# Redesigning a nanobody against a helix-hairpin-helix protein

The target was the helix-hairpin-helix DNA-binding motif class 1 domain-containing protein from a BD1-7 clade bacterium.

Target sequence, possibly a single domain: MINNAFHFGRNFALFVSLMAAMLTWAGKPVNVNEADAKVLADSLDGIGLKKAEAVVKYREEHGNFKAIKDLVNVKGIGEKTLAKNAEFIQL

Starting nanobody, numbered sequentially along the chain: EVQLVESGGGLVEAGGSLRLSCVASGLTLFILVMAWFRQVPGQEREFVSHIRTKRGDTYYADSVKGRFTISRDNAKNAMYLQMNELKPDDTAVYYCAAVENNYNDYTPASSWDFWGQGTQVTVSS

Modelled complex:
């Protein structure tokens, strides 16, 4: 069921699942070396579009991330925010 | 840095049980998965079981499935391995391991960042 929900178009970036408003936020796996800023922002808690753009800029300037904890080097991403998302971050 | 300390090993007769413990300390915030491996002298480390630290999802090697149970106490940063129906082939040094990255396959020893010093389990026939 969950996998089929992610086949349904790009508008899922807005999380228009109105029924999800009553659910606890559940992270989505995302590859931080491949996803664009919009997908990063939609997939990770506490990381909005500006922070997600900083992630993309960082990897463009410094190369692909080699460890999840290296995302703390991105401006605006602290250890606390990163730790709560780490389970969903793929390299 | 992360430190892992195992305990609970010993000598037990075939058919018996042991419970291993591993306590993680230090910078544990980013540990995503913990595992048990085992090693017979002269052989490579063999995957036994792993558990995801937050969601609690478990996975077992076929050779121990149904006999071993992995569990975790997140408040104590501790992981346990309940080993039942022990066989002489289960004799090995058991190692705790931890990793800070996501992988599709955690069975290779090379996937793991931190290791304990090991605890000996000996199963007599």
């Amino acid at each position: 069921m969950i996998n089929n929900a992610f086949h349904f178009g790009r508008n899922f970036a807005l999380f228009v699942s109105l029924m999800a408003a009553m659910l606890t936020w559940a992270g989505k796996p995302v590859n931080v070396n491949e996803a664009d800023a919009k997908v990063l922002a939609d997939s990770l808690d506490g990381i909005g579009l500006k922070k997600a753009e900083a992630v993309v800029k960082y990897r463009e300037e410094h190369g692909n991330f080699k460890a999840i904890k290296d995302l703390v080097n991105v401006k605006g991403i602290g250890e606390k925010t990163l730790a709560k998302n780490a389970e969903f971050i793929q390299l | 840095e992360v430190q892992l300390v195992e305990s609970g090993g010993g000598l037990v007769e075939a058919g018996g049980s042991l419970r291993l413990s591993c306590v993680a300390s230090g910078l544990t915030l980013f540990i995503l998965v913990m595992a048990w491996f085992r090693q017979v002298p002269g052989q490579e480390r063999e995957f036994v079981s792993h558990i995801r630290t937050k969601r609690g999802d478990t996975y077992y090697a076929d050779s121990v499935k149904g006999r071993f149970t992995i569990s975790r106490d997140n408040a104590k940063n501790a992981m346990y391995l309940q080993m039942n129906e022990l066989k002489p082939d289960d004799t090995a040094v058991y190692y705790c391991a931890a990793v800070e990255n996501n992988y599709n396959d955690y069975t290779p020893a090379s996937s793991w960042d931190f290791w304990g010093q090991g605890t000996q389990v000996t199963v007599s026939s």

All structures and binding effects were predicted by computation, and none was measured.

## CDR3 and the target's C-terminal segment

Trial 1 combined K54R in CDR2 with N102Y and W112F in CDR3, and predicted affinity decreased sharply. Binder Lys54 had hydrogen-bonded to the backbone of target Ala83, and binder Asn102 to that of target Ala86, Glu87 and Ile89, while Trp112 had no stable contact. The variant could not be placed reliably, leaving the cause unclear. The starting design remained the template, the best design so far.

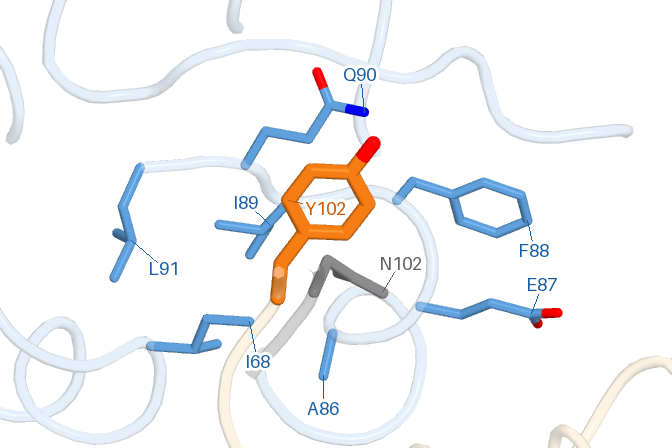
N102Y laid onto the earlier pose near target Ala86, Glu87 and Ile89, with the old side chain gray, the new one orange and target residues blue. Only one of the repeated predictions is pictured each time, with dashes for its possible hydrogen bonds; some don't hold up in repeat predictions, and the text doesn't count them.

Trial 2 joined N102Y to L32V in CDR1 and N101G in CDR3, for a predicted gain. Binder Tyr102 traded asparagine's contacts for packing against target Pro29, Phe88 and Gln90, a plausible setting for an aromatic ring, and a main-chain hydrogen bond with Ile89. Binder Val32 still lay against target Ala86 and Glu87, whereas Gly101 gave up a hydrogen bond to target Ile68. Binder Phe30 exchanged target Glu79 for Ile68, and binder Glu100 lost its salt bridge to target Lys69. Flexible glycine may have helped accommodate the tyrosine, but no swap was isolated. All three entered the template.

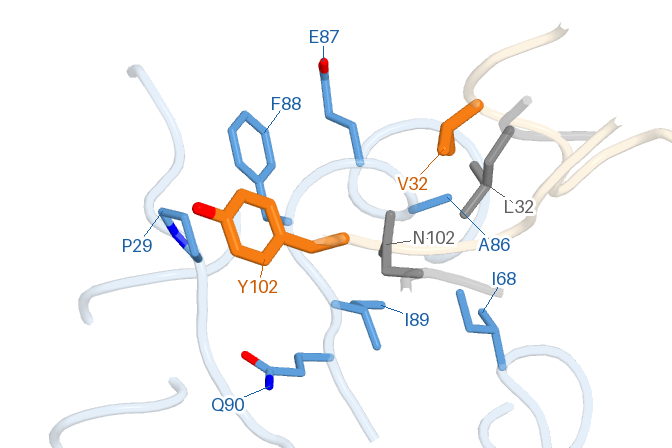
N102Y and L32V beside target Pro29, Ala86, Glu87, Phe88 and Gln90.

## The binding loops and the target's helices

In trial 3, the CDR1 swaps L29R, F30I and V32I brought a large predicted loss. Binder Leu29 had rested on target Glu79 and Ala83, Phe30 on target Ile68, Lys69, Leu82 and Ala83, and Val32 on target Ala86 and Glu87. No dependable binding mode emerged. Adding a charge and removing a ring may have spoiled this largely nonpolar fit.

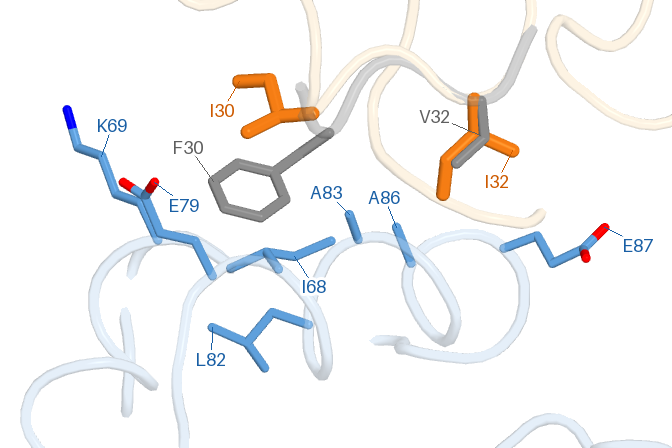
F30I and V32I laid onto the earlier pose near target Ile68, Leu82, Ala83 and Ala86.

Trial 4 tested K54R, R55L and Y102N, and predicted affinity fell steeply. The swaps replaced a lysine bonded to the backbone of target Ala83 and Lys84, removed the CDR2 arginine paired with target Glu87, and took away the ring beside target Phe88. Any of these could have mattered, and the modelled complex was too uncertain to distinguish them.

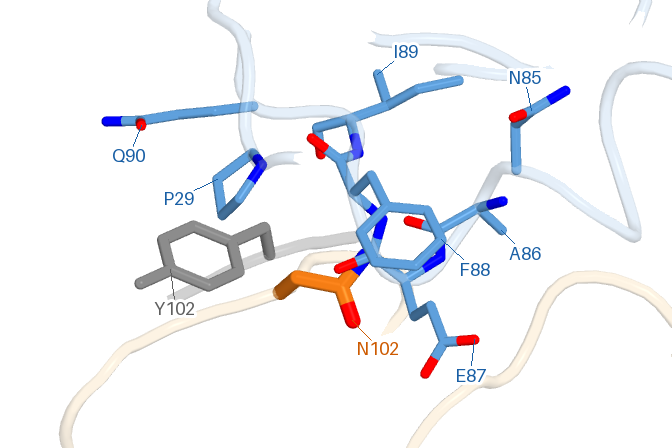
Y102N laid onto the earlier pose near target Pro29, Phe88 and Gln90.

With L27Q, F30M and Y102I, trial 5 produced a large predicted loss. Binder Leu27, in CDR1, had leaned on target Lys69. It became polar just as the rings at binder positions 30 and 102 disappeared. Poorer packing was a plausible explanation, although the new contacts could not be established.

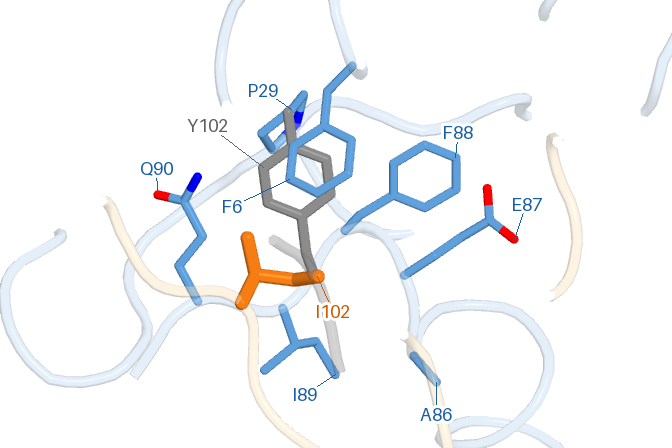
Y102I near target Phe6, Pro29, Phe88 and Gln90.

## CDR2 and the remainder of CDR3

Trial 6 introduced K54R, Y103R and A109P, and predicted affinity increased. Binder Arg54 packed against target Lys84 in place of lysine's hydrogen bonds to the backbone. CDR3 positions 103 and 109 made no lasting contact before or after. Proline might have stiffened the loop, but the contacts did not explain the gain or single out a swap. All three were carried forward.

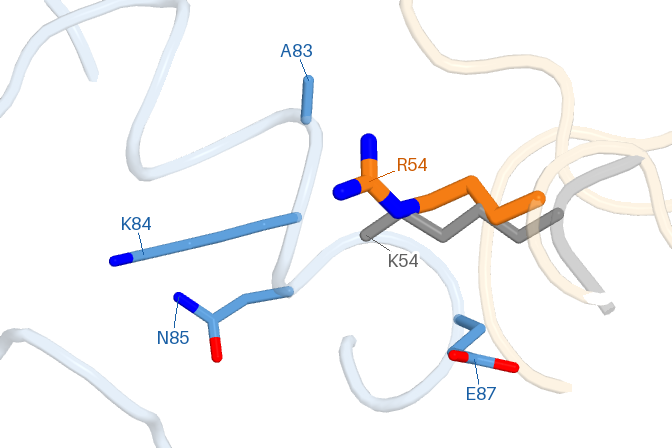
K54R beside target Ala83, Lys84, Asn85 and Glu87.

W112F alone gave a predicted gain in trial 7 and joined the template. Neither aromatic residue steadily touched the target, yet binder Phe30 now also reached target Ala86. The smaller ring perhaps let the loops settle differently. The same swap had been part of the losing combination in trial 1, showing how little a group's result can say about one member.

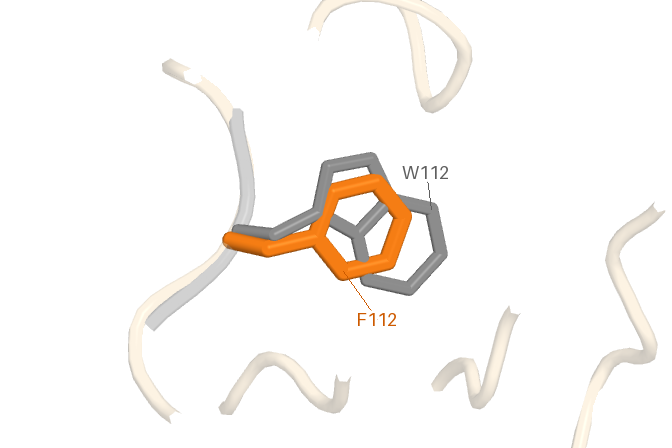
W112F, with no target residue close enough to be drawn.

## The surface from target Lys69 to Glu87

In trial 8, L27F left predicted affinity essentially unchanged. The new ring lay against target Glu79, whereas leucine had met Lys69, and binder Phe30 lost target Ala86. The larger side chain apparently traded contacts without net benefit, so the template kept Leu27.

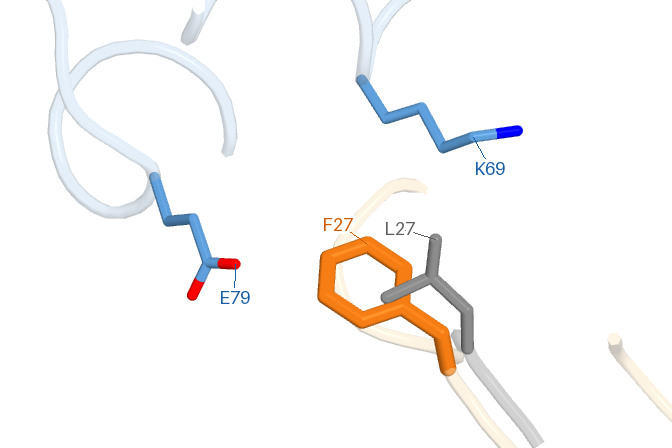
L27F near target Lys69 and Glu79.

Trial 9 combined V32I, R54L and R55M, at a large predicted loss. Binder Ile32 preserved valine's contacts with target Ala86 and Glu87. However, binder Leu54 left target Lys84 and only grazed Glu87, while binder Met55 could not replace arginine's salt bridge. Removing two positive charges near an acidic residue probably contributed, though a cost from isoleucine could not be excluded.

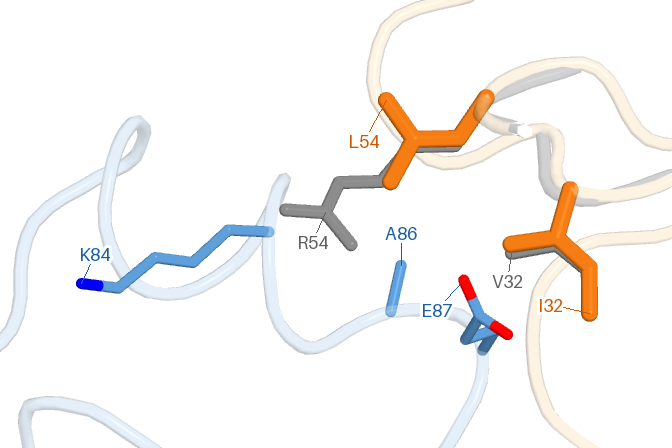
V32I and R54L near target Lys84, Ala86 and Glu87.

The single swap V32H, in trial 10, decreased predicted affinity greatly. Histidine retained contact with target Glu87, but both it and binder Phe30 lost target Ala86. A new salt bridge from binder Arg52 to target Glu87 did not compensate. The surface around the alanine seemed to suit compact, nonpolar valine better than a polar ring.

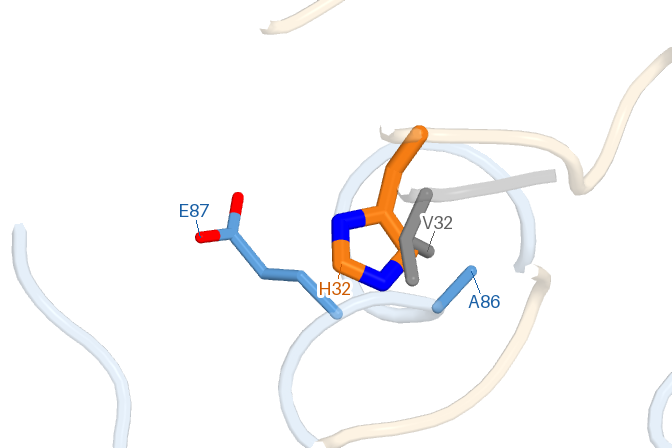
V32H beside target Ala86 and Glu87.

## The target's Phe88 patch and the adjoining helix

Trial 11 made only Y102M and gave a predicted loss. Methionine kept the packing against target Pro29, Phe88 and Gln90, along with the main-chain bond to Ile89. Elsewhere, binder Leu29 lost target Ala83 and binder Phe30 lost target Ala86. The rigid ring may therefore have helped seat the whole nanobody in a way that a flexible chain did not.

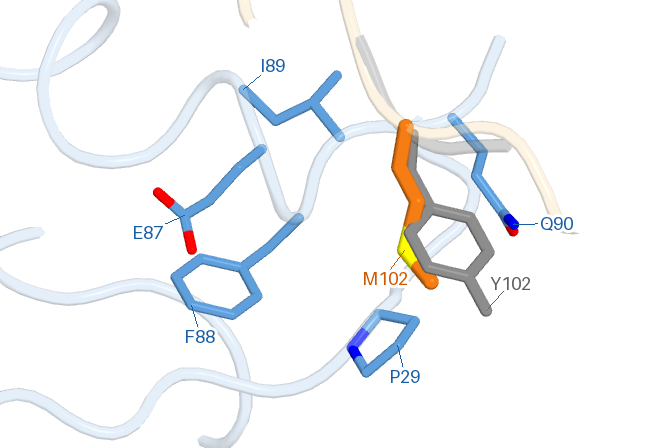
Y102M beside target Pro29, Phe88, Ile89 and Gln90.

L29H, F30E and R54W followed in trial 12, where predicted affinity decreased sharply. Binder Leu29 and Phe30 had shared target Ala83, and binder Arg54 had met target Lys84. The variant found no convincing placement. Burying glutamate beside target Ile68 and Leu82 would be expected to be costly, but the other swaps may have shared responsibility.

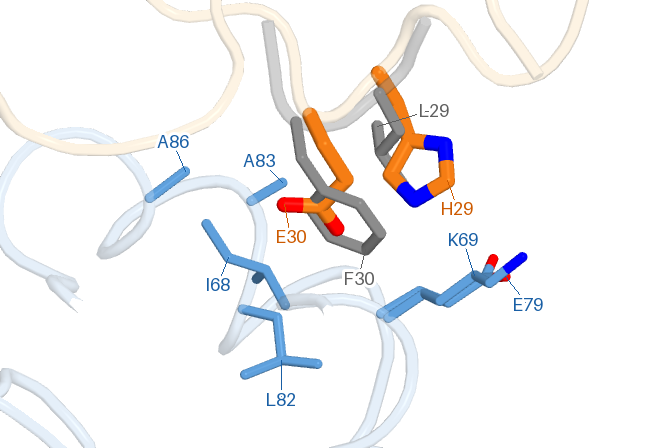
F30E and L29H laid onto the earlier pose near target Ile68, Glu79, Leu82 and Ala83.

Trial 13, with L29G, R54I and Y102N, ended in a large predicted loss. Binder Gly29 merely brushed target Ala83, and binder Ile54 gave up target Lys84 for faint contacts with Ala83 and Glu87. Binder Asn102 retained tyrosine's partners and added hydrogen bonds to target Gln90 and the Glu87 backbone. These bonds apparently could not offset the reduced packing, perhaps because polar groups must shed water to form them.

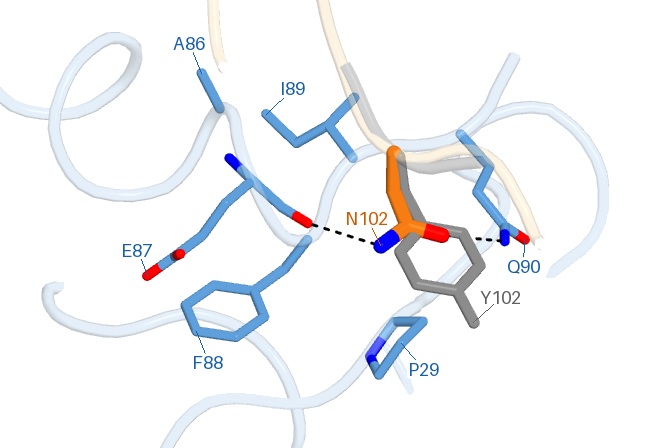
Y102N beside target Pro29, Glu87, Phe88 and Gln90.

In trial 14, L29P, Y102H and Y106L decreased predicted affinity. The new binder proline kept target Glu79 but lost Ala83. Binder His102 gained packing and a hydrogen bond at target Glu87 while losing Gln90, and Leu106 in CDR3 lacked tyrosine's glancing contact with target Glu87. Binder Phe30 gained target Glu79, while binder Leu27 left target Lys69. The changes were too dispersed to assign to one swap.

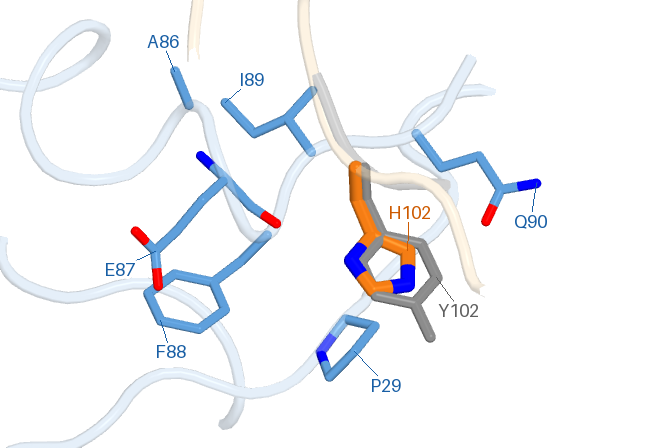
Y102H beside target Pro29, Glu87, Phe88 and Ile89.

Trial 15 brought together R55L, Y102N and P108S for a predicted loss. Binder Leu55 lost the salt bridge to target Glu87, which binder Arg54 took over by leaving target Lys84. Binder Asn102 again added hydrogen bonds to target Glu87 and Gln90, and CDR3 position 108 had no stable contact with either side chain. The substitute bridge may have softened the loss, but the template stood.

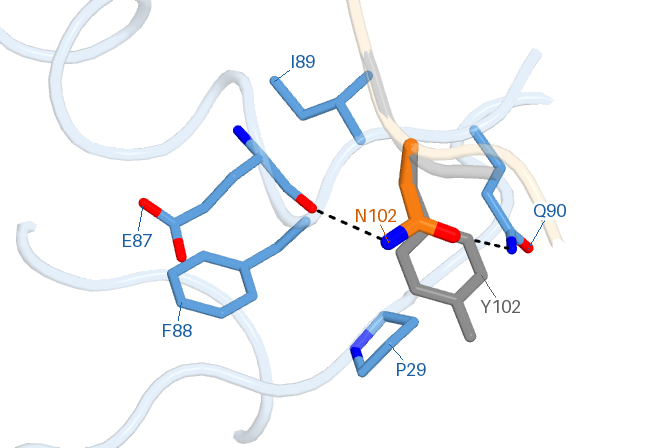
Y102N near target Glu87, Phe88, Ile89 and Gln90.

## The rim around target Lys69 and Glu79

Trial 16 tested L27I, E100R and Y106D, and the predicted loss was large. Binder Leu27 had lain against target Lys69, while binder Glu100 and Tyr106 had only skimmed target Ile68 and Glu87, respectively. Arginine near target Lys69 and aspartate near target Glu87 could each have caused repulsion, although without a reliable complex this remained conjecture.

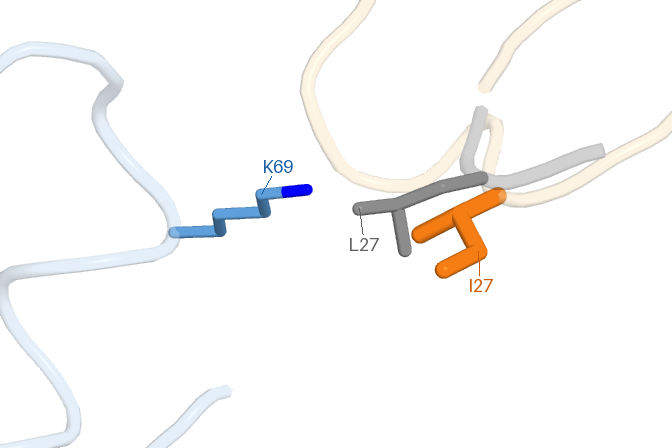
L27I laid onto the earlier pose beside target Lys69.

With L29Y alone, trial 17 showed a decrease in predicted affinity. Tyrosine maintained contact with target Glu79 but lost Ala83, suggesting that leucine's branched shape fitted this helix better than a long, flat ring.

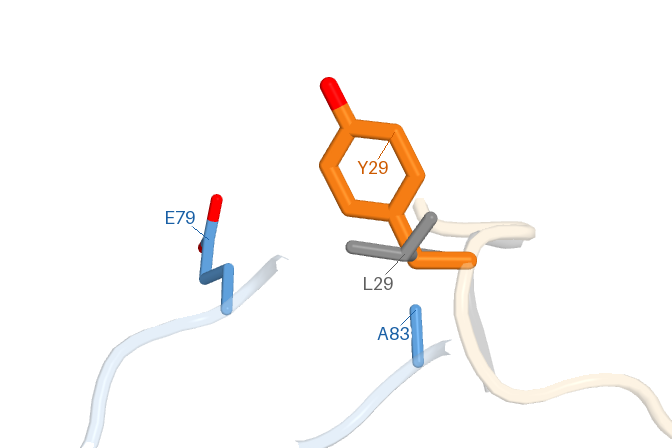
L29Y beside target Glu79 and Ala83.

## The whole interface

The best design was the template from trial 7, carrying L32V, K54R, N101G, N102Y, Y103R, A109P and W112F. It had a confidently modelled interface and a large predicted gain over the start.

Final sequence: EVQLVESGGGLVEAGGSLRLSCVASGLTLFIVVMAWFRQVPGQEREFVSHIRTRRGDTYYADSVKGRFTISRDNAKNAMYLQMNELKPDDTAVYYCAAVEGYRNDYTPPSSFDFWGQGTQVTVSS

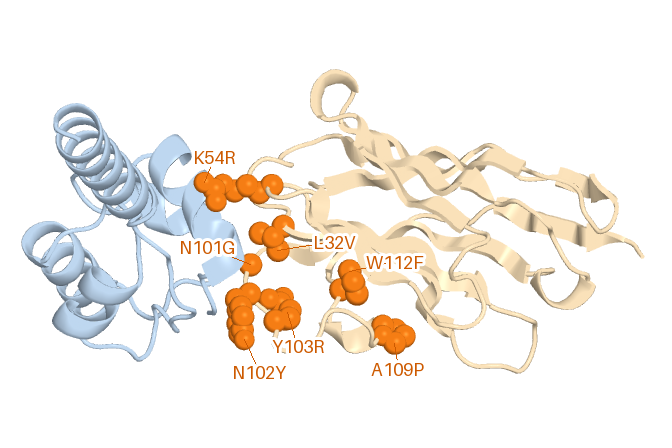
The final complex, with the target pale blue, the binder pale orange and side chains that differ from the start as orange spheres.

The predictions favored two aromatic anchors on the binder. Phe30 lay against target Ile68, Lys69, Leu82, Ala83 and Ala86, and Tyr102 against target Pro29, Phe88 and Gln90, with its backbone bonded to Ile89. Aliphatic binder residues supported them: Leu29 over target Glu79 and Ala83, and compact Val32 over target Ala86 and Glu87. Binder position 27 accepted leucine or phenylalanine. Among the binder's charged residues, Arg55 paired with target Glu87, Arg54 rested on target Lys84, and framework Glu1 paired with target Lys69. Away from the contact surface, binder position 112 preferred phenylalanine to tryptophan.

The single swaps argued against tyrosine at binder position 29, histidine at 32 and methionine at 102. Less directly, the combined swaps argued against replacing Phe30, stripping positive charge from CDR2, or giving up well-fitted packing for extra hydrogen bonds.